# Nanobody variants against a halobacterial monooxygenase

The target is antibiotic biosynthesis monooxygenase from Halobacteria.

Target sequence: MIVLHASFPIKPEKREQAIELTDDLVEGSNQEDGTIEYRATVDLQDENVIRFIERYEDAEALEAHTQTDHYQAFGEHLPDLLDGEPEVLRFDVESMEALDV

Starting nanobody, numbered sequentially along the chain: EVQLLESGGGLVQPGGSLRLSCAASGFTSTNAAMSWVRQAPGKGPEWVSGILADLGFTYYADSVKGRFTISRDNSKNTLYLQMNSLRAEDTAVYYCARGPFRDLESEDYYRGQGTLVTVSS

Predicted complex (target, then binder):
């Protein structure tokens, strides 16, 4: 299982546009066969940072995600949206469990 | 410190090809936003191409789409620009740059010394 944490620093004047553009990306990504979870969030400590939380069955599923129309369409907007360099962290996970709280 | 060193420029005939290289040092982020920017004699700088290599995104100005290809070799920390079907209007000093895309006036924008490309018969 692969987990991604991504952060995208957004120009303040483009923040609302960037948030709206995530709708199609999130919807399409959650319909991919190999995608377990795909979420877009706004960072509470920095409202101009959009964060993605992503889980994939394997590396083939992640590769398939990057070839989708909804991924490529979002990418076309990034040069006009970004205020800094994105960060993408990949975690190769052997096991995951939900804890009783 | 960040260092960017361009190479591969030269004199070429119209319709020819060149490959530019940019050796990068002083940063290890593979998510660095990298660009090629060119400046023709007597003109302002023009953003040519950009890459977000680890996300799999490449970007091109309309004037170079289909003719130029940006790429990055992460193992060598080297940025490339393959320029095909060159035209006289492509004559410029080409700069490798790191920083926000298309924000050429940003103080966070760093570029190298440049390499001269001359397209002439």
């Amino acid at each position: 299982m692969i987990v991604l944490h991504a952060s995208f620093p957004i120009k303040p004047e483009k923040r609302e546009q960037a948030i709206e553009l995530t709708d199609d990306l999130v919807e399409g990504s959650n319909q991919e066969d190999g995608t377990i979870e795909y979420r877009a969030t706004v960072d509470l400590q920095d409202e101009n940072v959009i964060r993605f939380i992503e889980r994939y069955e394997d590396a083939e599923a992640l590769e398939a995600h990057t070839q989708t129309d909804h991924y490529q369409a979002f990418g076309e907007h990034l040069p006009d949206l970004l205020d800094g360099e994105p960060e993408v962290l990949r975690f190769d996970v052997e096991s995951m469990e939900a804890l009783d709280v | 410190e960040v260092q960017l060193l361009e190479s591969g420029g030269g004199l070429v005939q119209p319709g020819g090809s060149l490959r530019l290289s940019c050796a990068a040092s002083g940063f290890t982020s593979t998510n660095a936003a990298m660009s090629w920017v060119r400046q023709a004699p007597g003109k302002g700088p023009e953003w040519v191409s950009g890459i977000l290599a680890d996300l799999g995104f490449t970007y091109y100005a309309d004037s170079v789409k289909g003719r130029f290809t940006i790429s990055r070799d992460n193992s060598k920390n080297t940025l490339y620009l393959q320029m095909n079907s060159l035209r006289a209007e492509d004559t410029a000093v080409y700069y490798c740059a790191r920083g926000p895309f298309r924000d050429l006036e940003s103080e966070d924008y760093y570029r190298g010394q440049g390499t001269l490309v001359t397209v002439s018969s």

All structures and binding outcomes here are computational predictions, and none has been measured.

## Variant 1

What does L55T, in the binder's CDR2 loop, do to the starting design?

Predicted binding is far weaker. In the parent, meaning the best design so far, L55 rests against target F8, P86 and V88 and makes a backbone hydrogen bond to target Y71. With threonine, no reliable binding pose emerges. A shorter, more polar side chain probably cannot cover this hydrophobic patch, and L55 stays.

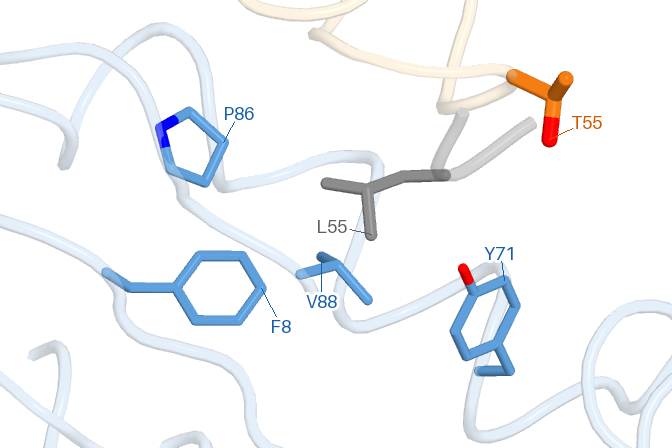
L55T laid onto the parent's pose near target F8, Y71, P86 and V88, with the old side chain gray, the new one orange and target residues blue. In every panel, a dashed line is a polar contact in that particular model; some don't hold up in repeat predictions, and the text doesn't count them.

## Variant 2

How does the binder fare with A33L in CDR1 and F101L in CDR3?

It is predicted to bind better. Binder L33 keeps alanine's backbone hydrogen bond to target E85 and adds packing against G84 and E85, while binder L101 covers target P79 as phenylalanine did. The longer reach at position 33 is a plausible cause, although the pairing leaves the credit open. Both swaps enter the parent.

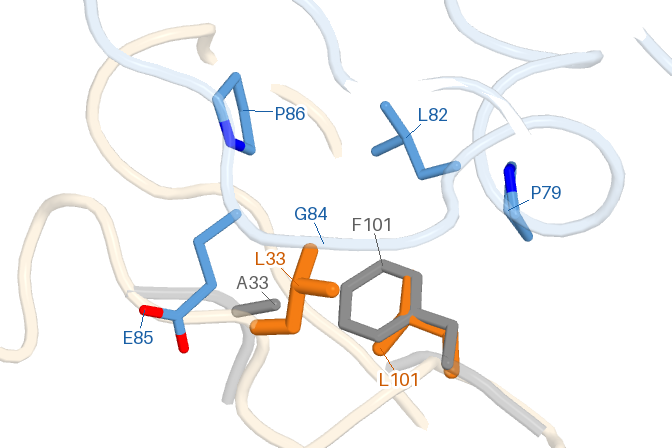
A33L and F101L with target P79, L82, G84, E85 and P86.

## Variant 3

Does placing a proline in CDR1 through A32P matter?

Predicted binding is essentially unchanged. Either residue only grazes target E85. Binder S29 gains a hydrogen bond to E85, but such a bond may do little more than replace one with water. The parent keeps A32.

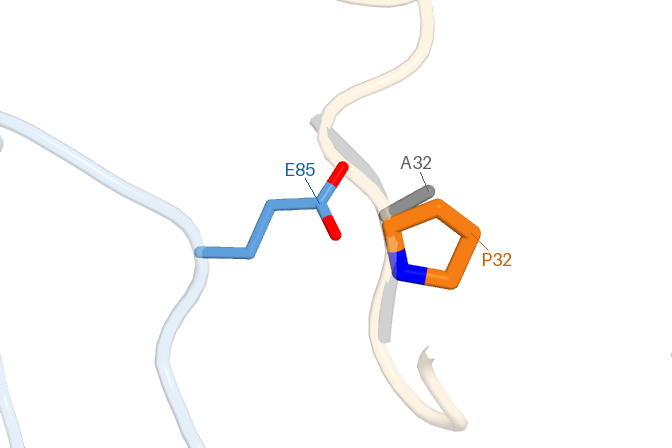
A32P beside target E85.

## Variant 4

What follows from R98Y in CDR3?

The modelled interface deteriorates. Arginine's salt bridge to target E85 becomes a hydrogen bond from tyrosine. Binder S29 and N31 gain hydrogen bonds to target E85 and the P86 backbone, respectively, but binder L33 loses its backbone bond to E85 and binder L52 comes off P86. The losses appear to outweigh the gains in this parent, so the swap is set aside.

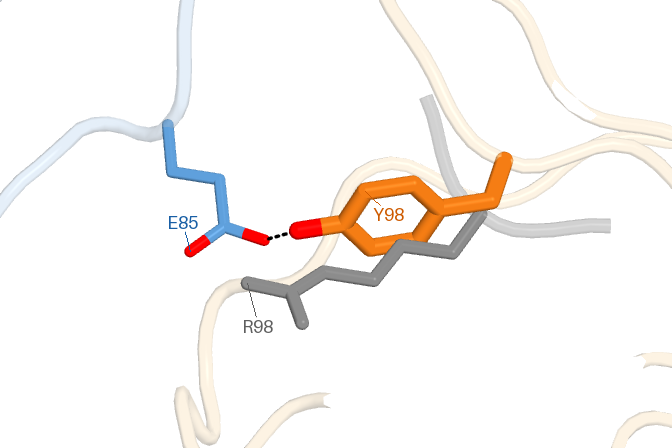
R98Y beside target E85.

## Variant 5

What happens when E105D shortens an acidic side chain in CDR3?

The variant performs about as well as the parent in silico. Neither acid holds a lasting contact with the target, and the charge is conserved. Binder L33 picks up packing against target P86 without an evident benefit, and E105 stays.

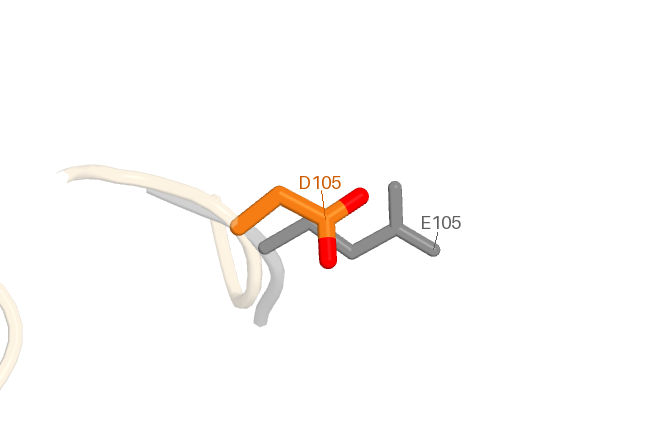
E105D, with no target residue near enough to draw.

## Variant 6

How do D54S and F57L in CDR2 act together?

Predicted binding holds roughly level. Binder S54 brushes target V88, where aspartate had no stable contact. Binder F57 lies across target Y71, Q72, G75 and L78, whereas leucine reaches only Y71 and G75, and binder L55 also loses target P86. A smaller hydrophobic residue thus seems tolerable at position 57, at least alongside S54. Neither swap is kept.

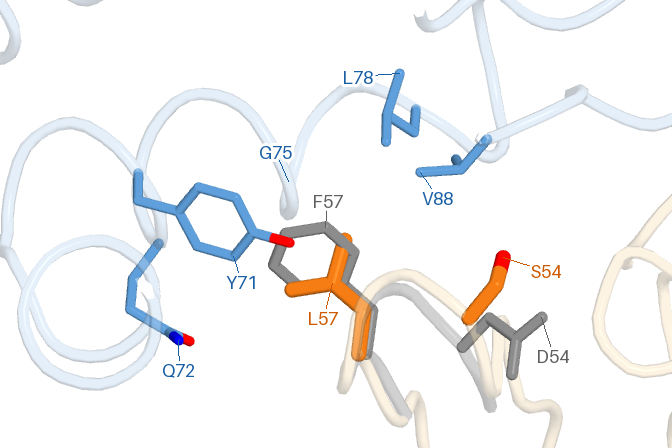
D54S and F57L with target Y71, Q72, G75, L78 and V88.

## Variant 7

What is the effect of removing a CDR3 proline with P100I?

Predicted binding is stronger. Neither residue at position 100 engages the target consistently, but binder D103 now forms a salt bridge with target K11. Proline restricts the backbone, so replacing it may let the loop settle into a more useful shape. I100 joins the parent.

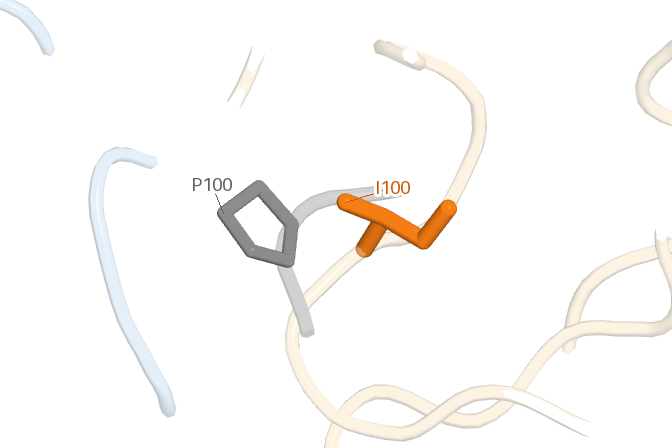
P100I, with no target residue near enough to draw.

## Variant 8

What comes of combining L52F and F57E in CDR2?

The variant is predicted to bind far worse. In the parent, L52 contacts target P86 and F57 covers the target helix from Y71 to L78, but the variant cannot be placed with confidence. Phenylalanine may crowd position 52, and glutamate would bring a charge to a surface that an aromatic ring had covered. Either could be responsible, and both are dropped.

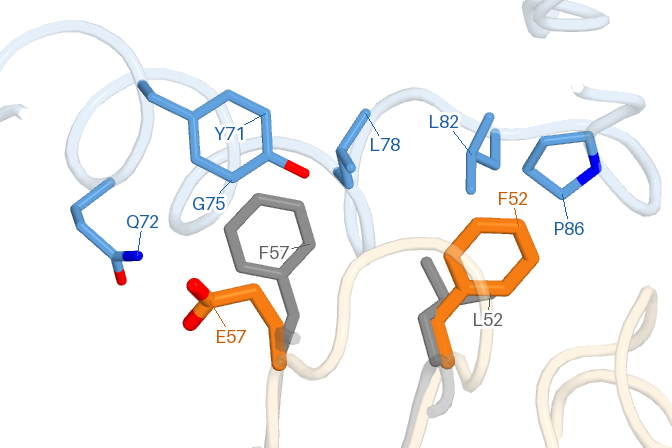
L52F and F57E laid onto the parent's pose, with target Y71, Q72, G75, L78, L82 and P86.

## Variant 9

How does L52Y alone compare with the parent?

It underperforms in silico. Tyrosine keeps leucine's contact with target P86 and also reaches L82. Meanwhile, binder L33 loses its packing against target G84 and E85 and its backbone hydrogen bond to E85. The larger ring seems to gain its contact at a neighbor's expense, so L52 remains.

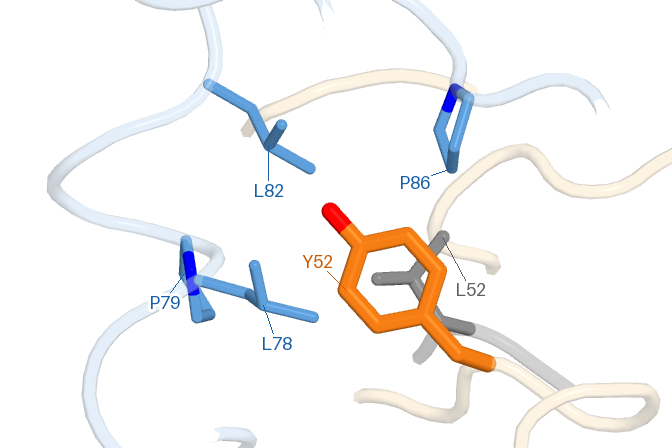
L52Y with target L78, P79, L82 and P86.

## Variant 10

What if L33A restores the original alanine while E107R reverses a charge in CDR3?

Predicted binding is sharply reduced. Binder L33 lies against target G84 and E85 and hydrogen-bonds to E85 through its backbone, whereas alanine hardly reaches E85. Position 107 has no persistent target contact with either charge. That points toward the loss of leucine, though an indirect effect of R107 is possible. The parent stands.

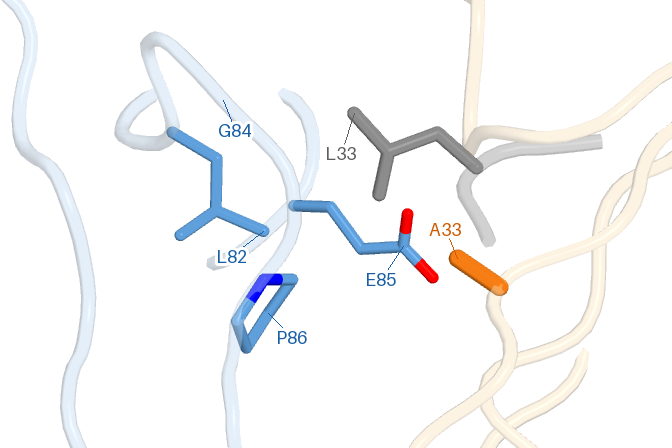
L33A with target L82, G84, E85 and P86.

## Variant 11

What if L33A is paired with E107D, which preserves the charge?

Predicted binding is again far weaker. Binder A33 only skims target E85, and binder D107 has no settled contact. Binder L52 gains target L78, while binder L101 loses target P79. Similar results with such different partner swaps strengthen the inference that L33 matters. Neither swap is adopted.

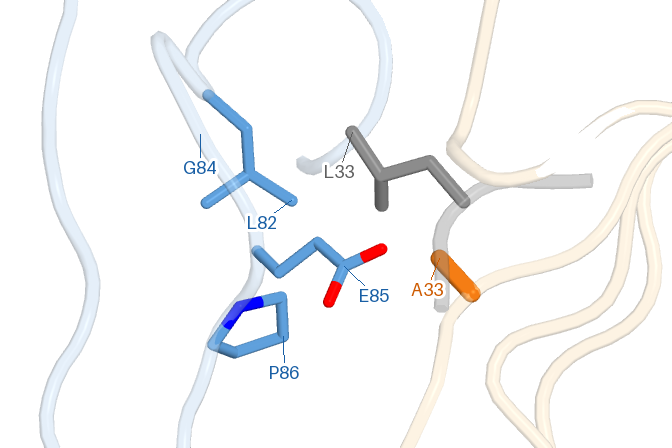
L33A near target L82, G84, E85 and P86.

## Variant 12

How does the interface respond to L33Y with F57H?

The modelled interface deteriorates severely. Binder Y33 contacts and hydrogen-bonds to target E85 but lacks leucine's packing against G84. Binder H57 retains target Y71 and G75 while giving up Q72 and L78, and the nanobody adopts a different pose. Extra bulk at 33, extra polarity at 57 or both may disturb the fit. The parent is retained.

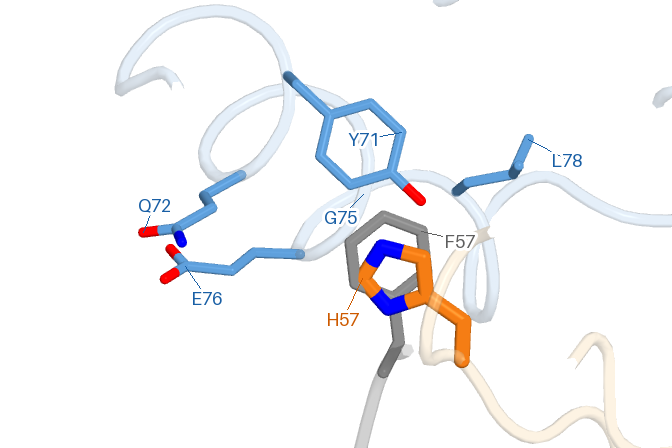
F57H with target Y71, Q72, G75, E76 and L78.

## Variant 13

Where do T30S in CDR1 and I100N in CDR3 leave the design?

It is predicted to bind worse. Position 30 has no stable target contact before or after. Unlike isoleucine, N100 lightly touches target K11, P79 and L82, and binder L52 gains target L78. However, binder L33 loses its packing against target G84 and E85, which the new contacts apparently do not repay. T30 and I100 stay.

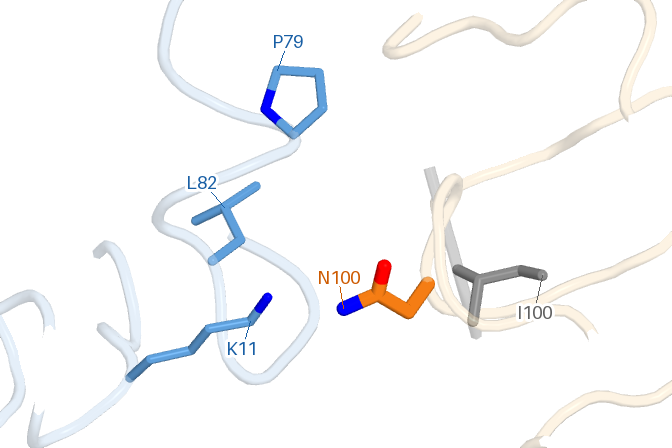
I100N with target K11, P79 and L82.

## Variant 14

What happens when A32P and R98Y are made together?

The pair outperforms the parent in silico, and both swaps are carried forward. Binder P32 still only grazes target E85, while Y98 replaces arginine's salt bridge with a hydrogen bond and packing against E85. Binder S29 bonds to E85, and binder N31 both rests on target P86 and bonds to its backbone. Binder L33 loses its backbone bond to E85, and binder D103 loses its salt bridge to target K11.

Separately, A32P was neutral and R98Y unfavorable. Compared with R98Y alone, this variant adds packing by Y98 and N31 and preserves binder L52 on target P86. Proline may shape CDR1 to suit the tyrosine, but the parent has also acquired I100 since then, so the cause is uncertain.

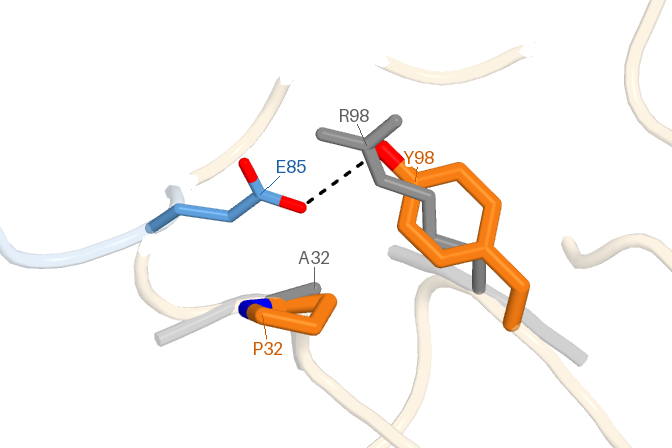
A32P and R98Y beside target E85.

## Variant 15

What do L55I and Y59F do in CDR2?

Predicted binding is much weaker. Binder I55 contacts only target V88, giving up leucine's packing against F8 and P86 and its backbone bond to Y71. Binder F59, lacking the hydroxyl, loses the hydrogen bond to the target G75 backbone and lies on Y71 and G75 instead of G75 and P79. The pose shifts, with binder N31 leaving target P86 and binder F57 leaving target Q72. Altered branching, the missing hydroxyl or both could explain this, and neither swap is kept.

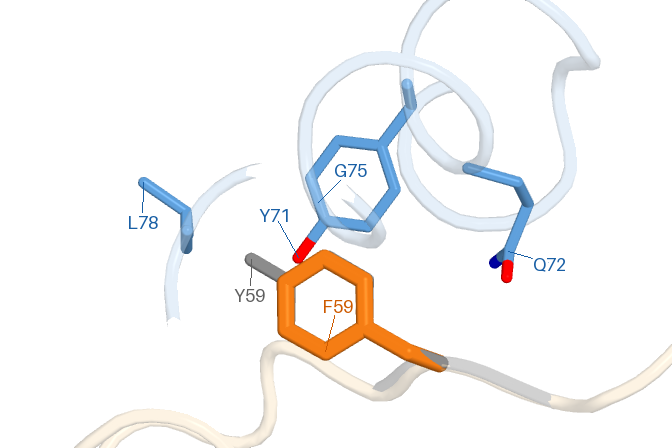
Y59F, with the old binder laid onto the new pose, near target Y71, Q72, G75 and L78.

## Variant 16

How does L33D in CDR1 affect the design?

It underperforms by a wide margin in silico. Where leucine lay against target E85, aspartate sets one negative charge beside another. The pose moves, binder S29 loses its bond to E85, and binder N31 loses its hold on target P86. Charge repulsion and lost packing are the likely causes, and L33 stays.

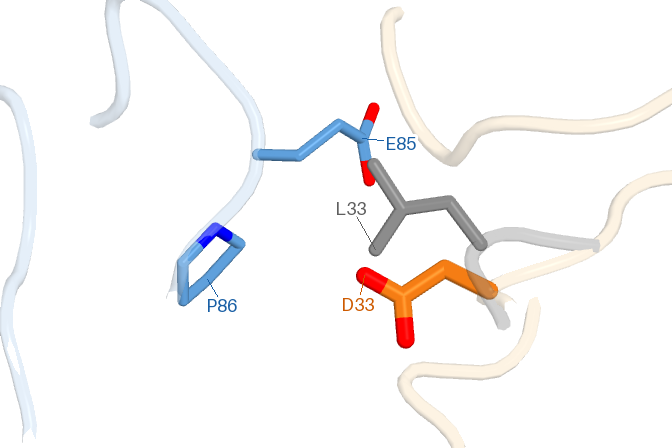
L33D, with the old binder laid onto the new pose, near target E85 and P86.

## Variant 17

What results from L55D together with Y59V?

Predicted binding is greatly reduced. The parent uses L55 against target F8, Y71 and P86, and Y59 against target G75 and P79, but the variant yields no trustworthy pose to compare. Aspartate is probably costly to bury on a hydrophobic patch, and valine lacks tyrosine's reach and hydroxyl. Both swaps are discarded.

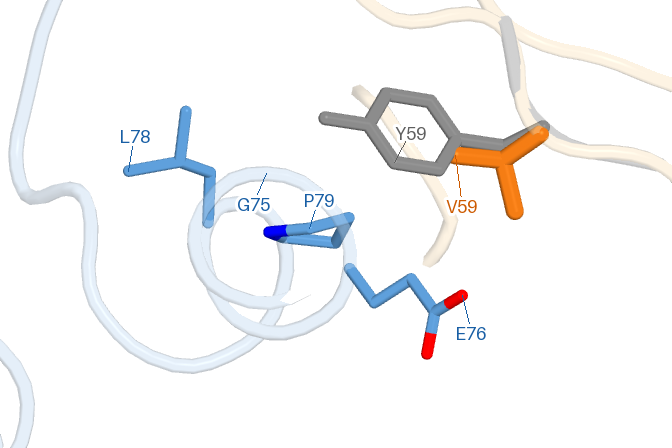
Y59V laid onto the parent's pose, with target G75, E76, L78 and P79.

## What the predictions favor

The best design is variant 14, which carries A32P, A33L, R98Y, P100I and F101L and is predicted to bind far better than the start.

Its sequence is: EVQLLESGGGLVQPGGSLRLSCAASGFTSTNPLMSWVRQAPGKGPEWVSGILADLGFTYYADSVKGRFTISRDNSKNTLYLQMNSLRAEDTAVYYCAYGILRDLESEDYYRGQGTLVTVSS

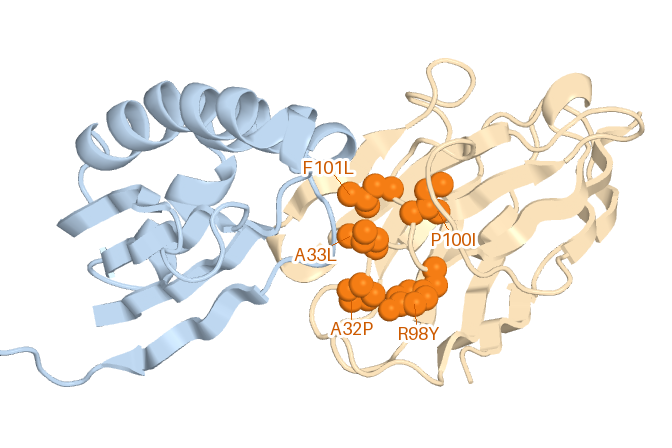
The whole final complex, with the target pale blue, the binder pale orange and side chains that differ from the start as orange spheres.

The predictions favor a binder that covers the target's G84 to P86 loop, nearby F8 and the helical surface from Y71 to P79 with well-fitted, mostly hydrophobic side chains. Leucine is preferred at binder position 33 against target E85, at 52 against P86, and at 55 against F8 and P86. Along the helical surface, binder F57 supplies broad packing, though leucine appears tolerable, and binder Y59 adds a hydrogen bond to the target G75 backbone. Binder L101 and R102 rest on target P79.

Around target E85 and P86, the best model uses neutral hydrogen-bonding side chains at binder positions 29, 31 and 98. Y98 is favored only in the company of P32 and I100, and I100 seems to act through loop shape.

The predictions argue against an acid at binder position 33, an aromatic ring at 52 and a small polar residue at 55. Evidence from paired swaps, which is less certain, also discourages alanine or tyrosine at 33, isoleucine at 55, polar residues at 57, loss of tyrosine at 59 and asparagine at 100.